# A nanobody against an NlpC/P60 family protein

A phenylalanine sits on a loop of the target, an NlpC/P60 family protein from Halanaerobium, offering an aromatic ring in a site rich in lysine and arginine. Every structure and binding outcome described here is computed, and none has been measured.

Target sequence: MNPEKYLNKKYKFNGRGKGGYDCLGLVVDFLADNGVILPDTDGRIIESDWMTKDKNRLPNGLSLYCDQVNIKDKQPLDVVVFLIGGIPRHAGVLIDDYKFIHIFDNSTARISKFDKWKKRLHSIWRVR

Starting nanobody: EVQLVESGGGLVQAGGSLRLSCVASGITIGDDFMAWYRQPPGNERDWVATIDDDDTDYADSVKGRFTVSRDNAKNTLYLQMNSLEPEDTATYYCWDIDRDIWGQGTLVTVSS

Here is the predicted structure of the unmutated complex.
Amino acid sequence: MNPEKYLNKKYKFNGRGKGGYDCLGLVVDFLADNGVILPDTDGRIIESDWMTKDKNRLPNGLSLYCDQVNIKDKQPLDVVVFLIGGIPRHAGVLIDDYKFIHIFDNSTARISKFDKWKKRLHSIWRVR
Amino acid sequence: EVQLVESGGGLVQAGGSLRLSCVASGITIGDDFMAWYRQPPGNERDWVATIDDDDTDYADSVKGRFTVSRDNAKNTLYLQMNSLEPEDTATYYCWDIDRDIWGQGTLVTVSS
């Protein structure tokens, strides 16, 4: 895996690599760069929808192309979904047993420790 | 009522220092993932710093000049801003990311 390639990448609303990424855009591109194809199923702005009644848009979209994984079975290149304000609207990709890569609103991509983030965990997904 | 209230903004000369406070009420911030963002006039809100438990991180433009910290006894997040530049002029916002709660902001104006 090559997470260092992404660490300087900037956030962009609806970003899919050109000029920046949103959280799903980073996930899709990082997986593709590692030989895993997650279709961009909703093609829409996840952040604009999190304030609507479509609170489960992200995990529902993932379920079209991924199988849910129990935390004990997690592995590199699994997609992790986290709660922000009680809503499963943030995603990253596991890079090893302990860390994941992700990007927040108007910031840069970073690597965080999974155990520190486990309290925010909603679900874990593996591309079929 | 749950609130984050920023204070400590104002007018300061370039090269000066300010300490911003973000006081939480109605919640205990504890080890929450929290951030400072700023919105320069006429621009988008930009990330400044994060703190998650004891881990801090900074935007390149403020690294070495700004320090984020918190005092759980006072339920308060701080941003110490040193060596201020006119480019640091913005409304500064506190965000509790875990709870998705923003403060109302405090204006910092840096003059030459």
């Amino acid at each position: 895996m090559n997470p260092e390639k992404y660490l300087n990448k900037k956030y962009k609303f609806n970003g899919r690599g050109k000029g920046g990424y949103d959280c799903l855009g980073l996930v899709v591109d990082f997986l593709a760069d590692n030989g895993v194809i997650l279709p961009d199923t909703d093609g829409r702005i996840i952040e604009s929808d999190w304030m609507t009644k479509d609170k489960n848009r992200l995990p529902n979209g993932l379920s079209l192309y991924c199988d849910q994984v129990n935390i004990k079975d997690k592995q590199p290149l699994d997609v992790v979904v986290f709660l922000i304000g009680g809503i499963p609207r943030h995603a990253g990709v596991l890079i090893d047993d302990y860390k994941f890569i992700h990007i927040f609103d108007n910031s840069t991509a970073r690597i965080s420790k999974f155990d520190k983030w486990k309290k925010r965990l909603h679900s874990i997904w593996r591309v079929r | 009522e749950v609130q984050l209230v920023e204070s400590g903004g104002g007018l300061v000369q370039a090269g000066g220092s300010l300490r911003l406070s973000c006081v939480a009420s109605g919640i205990t911030i504890g080890d929450d993932f929290m951030a400072w963002y700023r919105q320069p006039p006429g621009n988008e809100r930009d990330w400044v710093a994060t703190i998650d438990d004891d881990d801090t991180d900074y935007a390149d433009s403020v690294k070495g000049r700004f320090t984020v910290s918190r005092d759980n006894a006072k339920n308060t997040l701080y941003l110490q801003m040193n060596s201020l530049e006119p480019e640091d002029t913005a409304t500064y916002y506190c965000w509790d990311i875990d709870r998705d709660i923003w403060g109302q902001g405090t204006l910092v104006t840096v003059s030459s």

Residues are numbered sequentially along each chain, not by an antibody scheme. At the start, binder Phe33 and Ile97 rest against that ring, target Phe104. Binder framework residues Tyr37, Glu44, Arg45 and Trp47 hold the adjoining target loop at Asp105 and Asn106, while aspartates in the binder's CDR loops pair with target Arg89, Lys116 and Arg120.

## 1. Arg99→Tyr

Binder Arg99, in CDR3, only grazes target Gly85. Arg99→Tyr, when compared with the running best, produces roughly equivalent predicted binding. Tyrosine makes the same marginal contact, suggesting that neither side chain contributes much. The starting design stays.

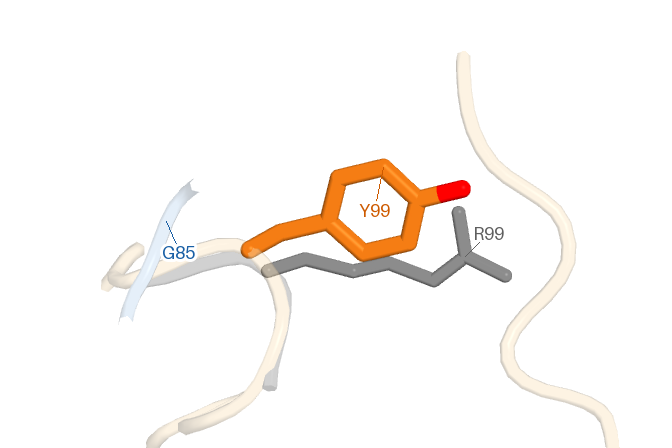
Arg99→Tyr beside target Gly85, with the old side chain gray, the new one orange and the target blue. Throughout, dashed lines are the polar contacts of just the one model drawn; the text counts only contacts that most of the models share.

## 2. Thr50→Glu, Asp57→Asn and Asp100→Leu

In CDR2, Thr50 hydrogen-bonds to target Arg110, which Asp57 brushes. In CDR3, Asp100 lies against target Ile84 and pairs with target Arg89. Introduce these replacements and what you get is a decline in predicted binding.

Glu50 forms a salt bridge with target Arg110, Asn57 has no lasting contact, and Leu100 meets target Ile84 and Gly85. Losing the bridge to target Arg89 may outweigh the gains, though no replacement is isolated.

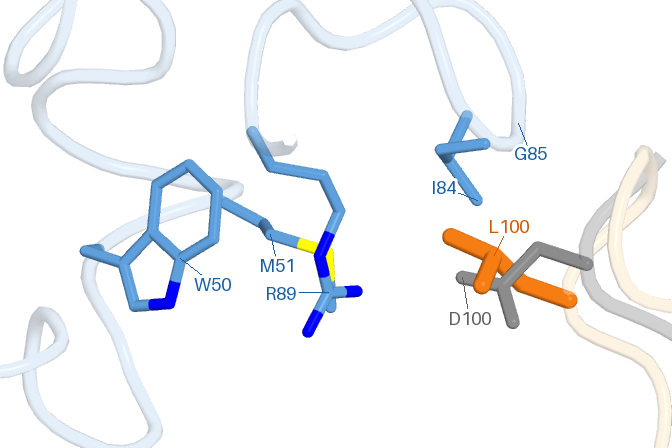
Asp100→Leu with target Ile84, Gly85 and Arg89.

## 3. Phe33→Tyr, Asp53→Pro and Asp100→Arg

Phe33, in CDR1, nestles against target Phe104, Trp117 and Arg120. Asp53, in CDR2, skims target Lys116, and binder Asp100 pairs with target Arg89. This mutant is predicted to be a far weaker binder than the running best. No reliable bound arrangement emerges, so repulsion between the new arginine and target Arg89 is only a plausible cause.

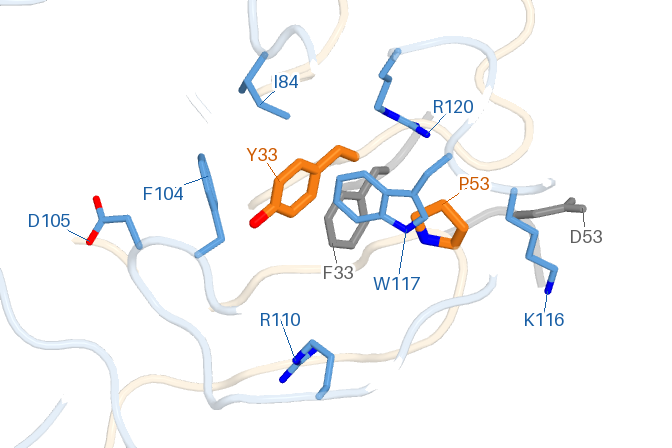
Phe33→Tyr and Asp53→Pro with target Phe104, Lys116, Trp117 and Arg120.

## 4. Asp57→Thr

Binder Asp57 lies just within reach of target Arg110. The binder bearing Asp57→Thr is expected to engage the target less tightly than the running best does.

Threonine keeps the faint contact, but binder Glu44, Arg45 and Trp47 lose their hydrogen bonds to target Asn106. An aspartate near the arginine may help seat this face of the nanobody.

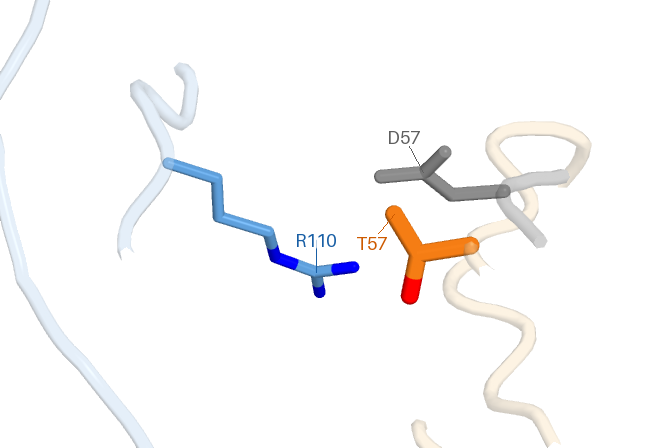
Asp57→Thr beside target Arg110.

## 5. Trp95→Asp, Ile97→Trp and Asp100→Val

Within CDR3, Trp95 grazes target Arg89, Ile97 lies against target Ile84 and Phe104, and Asp100 bridges to target Arg89. Relative to the running best, these replacements seem, by prediction, to strongly disfavor complex formation. The new contacts cannot be assigned. Crowding at position 97 and the missing salt bridge are both possible causes.

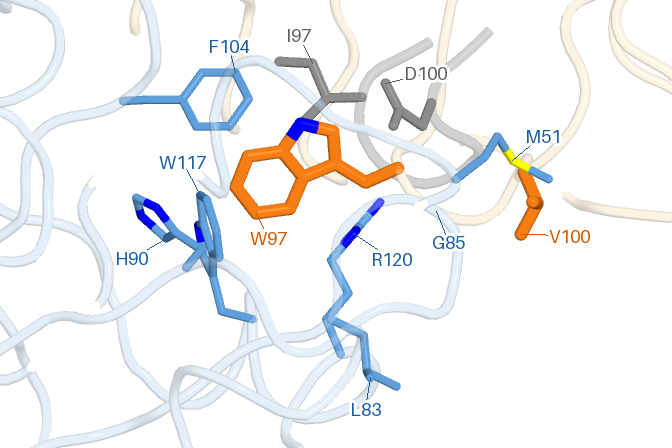
Ile97→Trp and Asp100→Val with target Gly85, Phe104 and Trp117.

## 6. Arg99→Pro and Asp100→Gly

Binder Arg99 scarcely reaches target Gly85, while its neighbor Asp100 contacts target Ile84 and Arg89. If both replacements are made, the binder is predicted to bind much worse. Its placement becomes uncertain. Besides deleting a salt bridge, setting rigid proline beside flexible glycine may reshape CDR3.

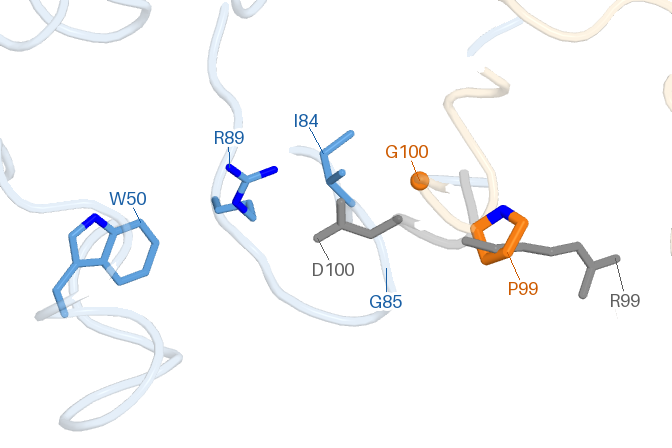
Arg99→Pro and Asp100→Gly with target Ile84, Gly85 and Arg89.

## 7. Ile97→Arg and Asp100→Gly

Binder Ile97 covers the nonpolar target residues Ile84 and Phe104, and binder Asp100 offsets the charge of target Arg89. This pair of replacements, compared with the running best, produces far looser predicted binding. There is no trustworthy complex to inspect, but adding a cation while removing an anion probably suits this basic site poorly.

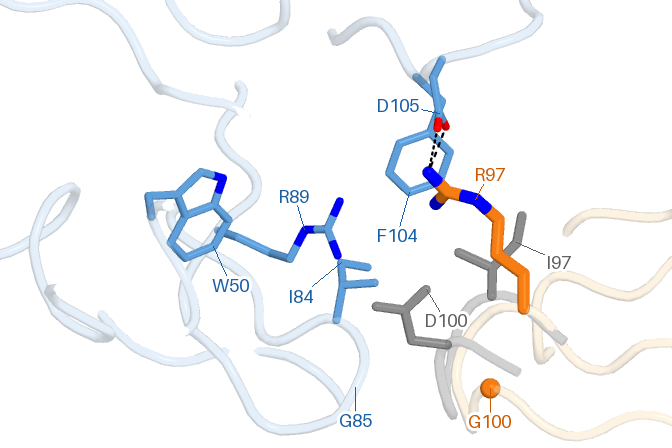
Ile97→Arg and Asp100→Gly with target Ile84, Arg89 and Phe104.

## 8. Asp54→Thr, Ile97→Ala and Arg99→Tyr

Asp54, in CDR2, brushes target Lys116. Binder Ile97 rests on target Ile84 and Phe104, and binder Arg99 skims target Gly85. Introduce these replacements and the result is an improvement in predicted binding, making this mutant the running best.

Ala97 forms a backbone hydrogen bond with target Gly85, while Thr54 and Tyr99 remain peripheral. Binder Trp95 reaches target Phe104, and binder Asp32 and Asp98 gain salt bridges to target Lys119. The small alanine may let CDR3 settle closer, but its share of the gain is not isolated.

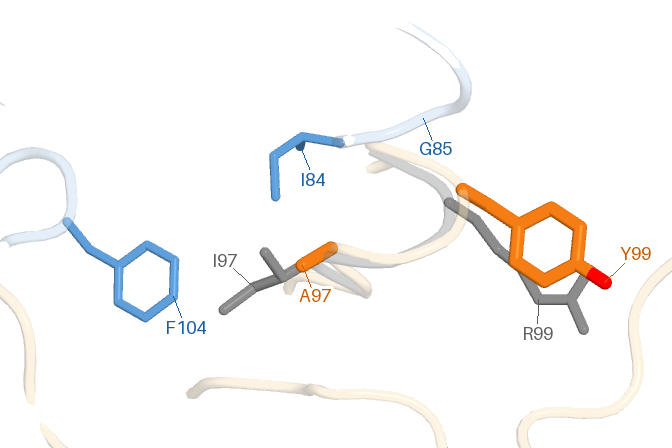
Ile97→Ala and Arg99→Tyr with target Ile84, Gly85 and Phe104.

## 9. Phe33→Leu, Ala97→Leu and Asp100→Trp

Binder Phe33 now contacts target Phe104 and Trp117. In CDR3, Ala97 bonds to target Gly85 and Asp100 pairs with target Arg89. This mutant is modelled as a much weaker binder than the running best. It has no well-defined position on the target. Lost aromatic packing, added CDR3 bulk and the broken ion pair could each contribute.

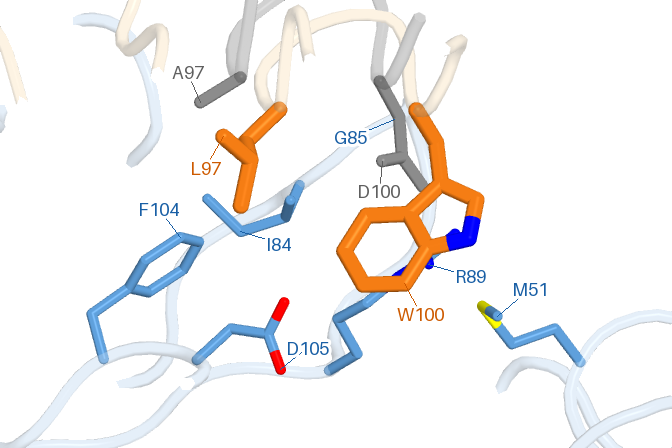
Ala97→Leu and Asp100→Trp with target Ile84, Gly85, Arg89 and Phe104.

## 10. Phe33→Leu, Thr54→Lys and Trp95→Glu

Binder Phe33 and Trp95 both lean on target Phe104, and binder Thr54 lightly touches target Lys116. The binder bearing these replacements is predicted to engage the target far less tightly than the running best does. Its contacts are unresolved. Stripping aromatic partners from target Phe104 may be costly, as may placing one lysine near another.

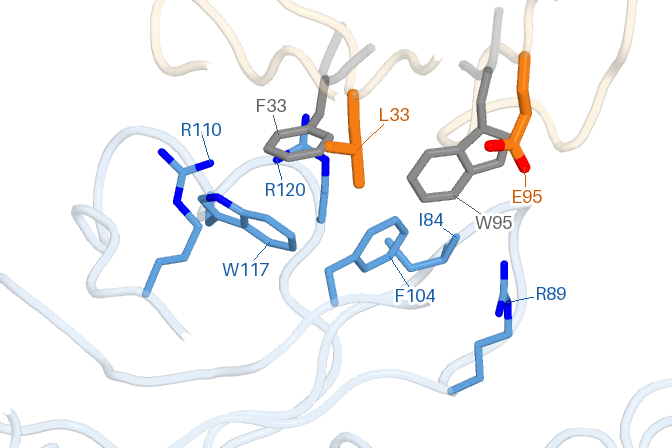
Phe33→Leu and Trp95→Glu with target Arg89, Phe104 and Trp117.

## 11. Asp52→Leu

Asp52, in CDR2, hydrogen-bonds to target Trp117 and forms a salt bridge with target Arg120. Relative to the running best, Asp52→Leu seems to favor complex formation in the prediction, and it is carried forward.

Leucine lies against target Lys116 and Trp117. Binder Trp47 and Thr50 take over from Trp95 on target Phe104, and Thr50 gives up its hydrogen bond to target Arg110. An indole ring and a lysine's hydrocarbon stem probably suit a nonpolar neighbor better than a carboxylate, which is costly to strip of water.

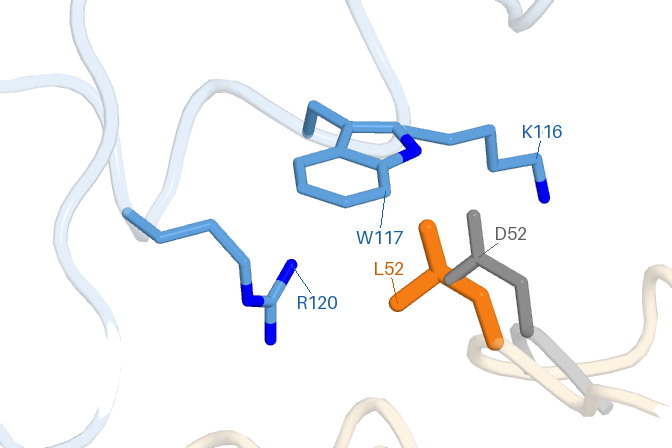
Asp52→Leu with target Lys116, Trp117 and Arg120.

## 12. Asp32→Ser

In the running best, Asp32 of CDR1 only skirts target Lys119 and Arg120. If Asp32→Ser is made, the binder is expected to bind far worse. Serine retains just a slight contact with target Arg120. The contacts hardly explain so large an effect, though lost attraction to the basic pair might.

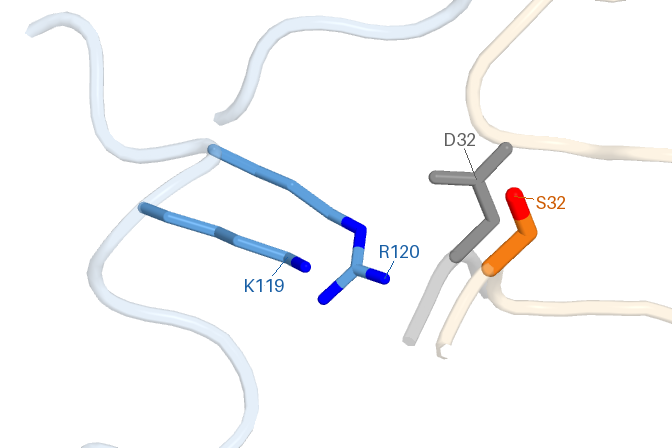
Asp32→Ser with target Lys119 and Arg120.

## 13. Gly30→Lys and Thr54→Asp

Gly30, in CDR1, has no persistent partner, and binder Thr54 grazes target Lys116. Together these replacements, when compared with the running best, produce tighter predicted binding, and both are kept.

The restored Asp54 forms a salt bridge with target Lys116, which binder Asp53 also contacts. Binder Asp31 trades a bridge to target Lys119 for a backbone hydrogen bond to target Arg120. Lys30 finds no steady partner, so the new ion pair is the simpler explanation, although an indirect effect on CDR1 remains possible.

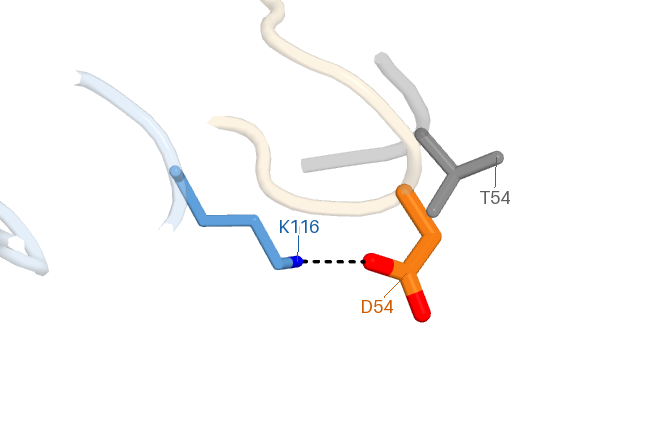
Thr54→Asp beside target Lys116.

## 14. Asp32→Ala

Binder Asp32 now holds a salt bridge with target Lys119. Introduce Asp32→Ala and what you get is a steep decline in predicted binding.

Alanine merely brushes target Arg120, and the nanobody shifts. Despite new contacts elsewhere, binder Tyr37 and Arg45 lose their hydrogen bonds to target Asp105 and Asn106. Taken with the serine mutant, this suggests that the negative charge helps anchor CDR1.

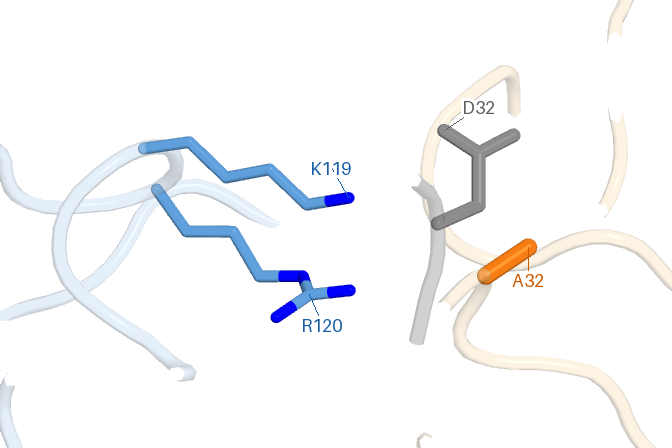
Asp32→Ala with target Lys119 and Arg120.

## 15. Tyr99→Glu

Binder Tyr99 makes only glancing contact with target Gly85. The Tyr99→Glu mutant is computed to be a far weaker binder than the running best.

Glutamate has no stable contact, and the framework rearranges, with binder Trp47 leaving target Phe104. The local contacts do not explain the loss. Another acid between binder Asp98 and Asp100 might distort CDR3 through repulsion.

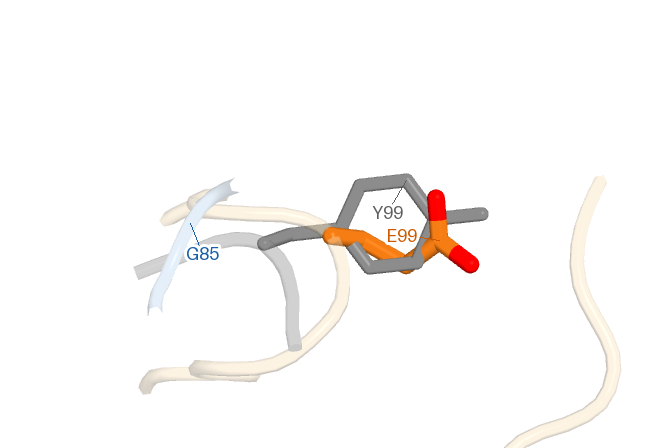
Tyr99→Glu near target Gly85.

## 16. Tyr99→His

Binder Tyr99, at the fringe of target Gly85, now gives way to a smaller ring. The binder bearing Tyr99→His is predicted to engage the target about as tightly as the running best does. Histidine keeps the light contact, although binder Asp98 loses its bridge to target Lys119. The position appears to accept either ring, and tyrosine stays.

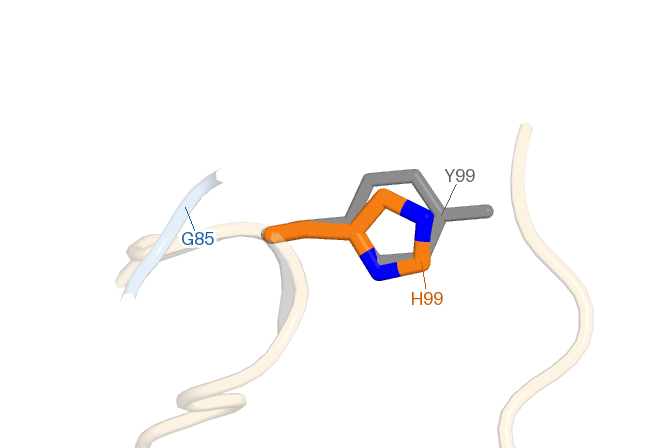
Tyr99→His near target Gly85.

## 17. Asp57→Leu

Binder Asp57 by now forms a salt bridge with target Arg110. Relative to the running best, Asp57→Leu seems to weigh heavily against formation of the modelled complex.

Leucine contacts target Phe104, Ser107 and Arg110, but binder Tyr37 and Arg45 lose their hydrogen bonds to the target loop. As with threonine, removing this aspartate appears to loosen the framework's hold, and extra packing does not compensate.

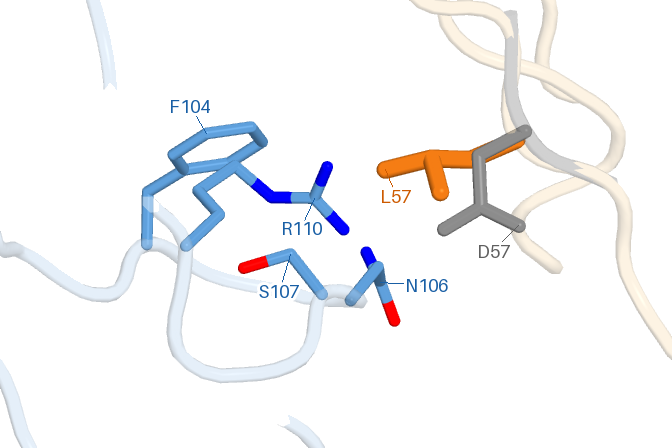
Asp57→Leu with target Phe104, Asn106, Ser107 and Arg110, the old binder laid onto the new pose.

## 18. Leu52→His, Asp55→Gln and Asp57→Glu

Across CDR2, Leu52 rests on target Lys116 and Trp117; Asp55 pairs with target Lys113 and Lys116; and Asp57 pairs with target Arg110. If these replacements are made, the binder is predicted to bind far worse. No dependable complex results. Added polarity at 52, lost charge at 55 and a longer acid at 57 could all play a part.

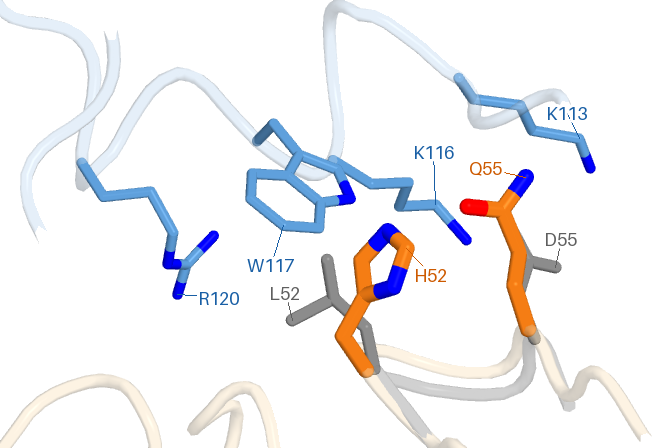
Leu52→His and Asp55→Gln with target Lys113, Lys116, Trp117 and Arg120, the mutant laid onto the earlier design's pose.

## The resulting design

The best design overall is mutant 13, which is predicted to bind far better than the start and has a well-defined computed interface. It carries Gly30→Lys, Asp52→Leu, Ile97→Ala and Arg99→Tyr, with position 54 back at aspartate.

Final sequence: EVQLVESGGGLVQAGGSLRLSCVASGITIKDDFMAWYRQPPGNERDWVATILDDDTDYADSVKGRFTVSRDNAKNTLYLQMNSLEPEDTATYYCWDADYDIWGQGTLVTVSS

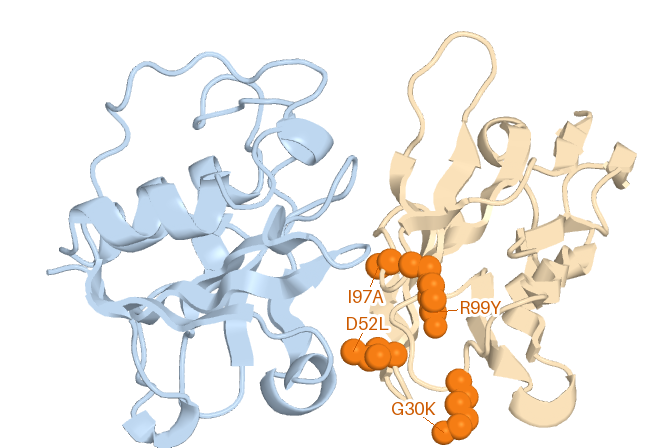
The whole final complex, with the target pale blue, the binder pale orange and side chains that differ from the start as orange spheres.

## What this target wants

The predictions favor a nonpolar center. Binder Phe33, Trp47 and Thr50 gather on target Phe104, and leucine is preferred to aspartate at binder position 52, beside target Trp117. Hydrogen bonds flank this patch, from the framework to target Asp105 and Asn106, and from the backbone of binder Ala97 and Asp98 to target Gly85.

Around the center, the predictions favor aspartates facing the target's positive charges. Binder positions 32 and 57, opposite target Lys119 and Arg110, have the clearest support, because single replacements there weaken predicted binding even when the visible contact is slight. Binder Asp54, Asp55, Asp98 and Asp100 extend the pattern. Every mutant lacking Asp100 fares worse, although each carries other changes too.

Binder position 99 tolerates arginine, tyrosine or histidine, but glutamate is best avoided, so negative charge appears useful only where it has a partner. On the weaker evidence of combined replacements, the predictions also discourage enlarging residue 97 and removing the aromatic rings at 33 and 95.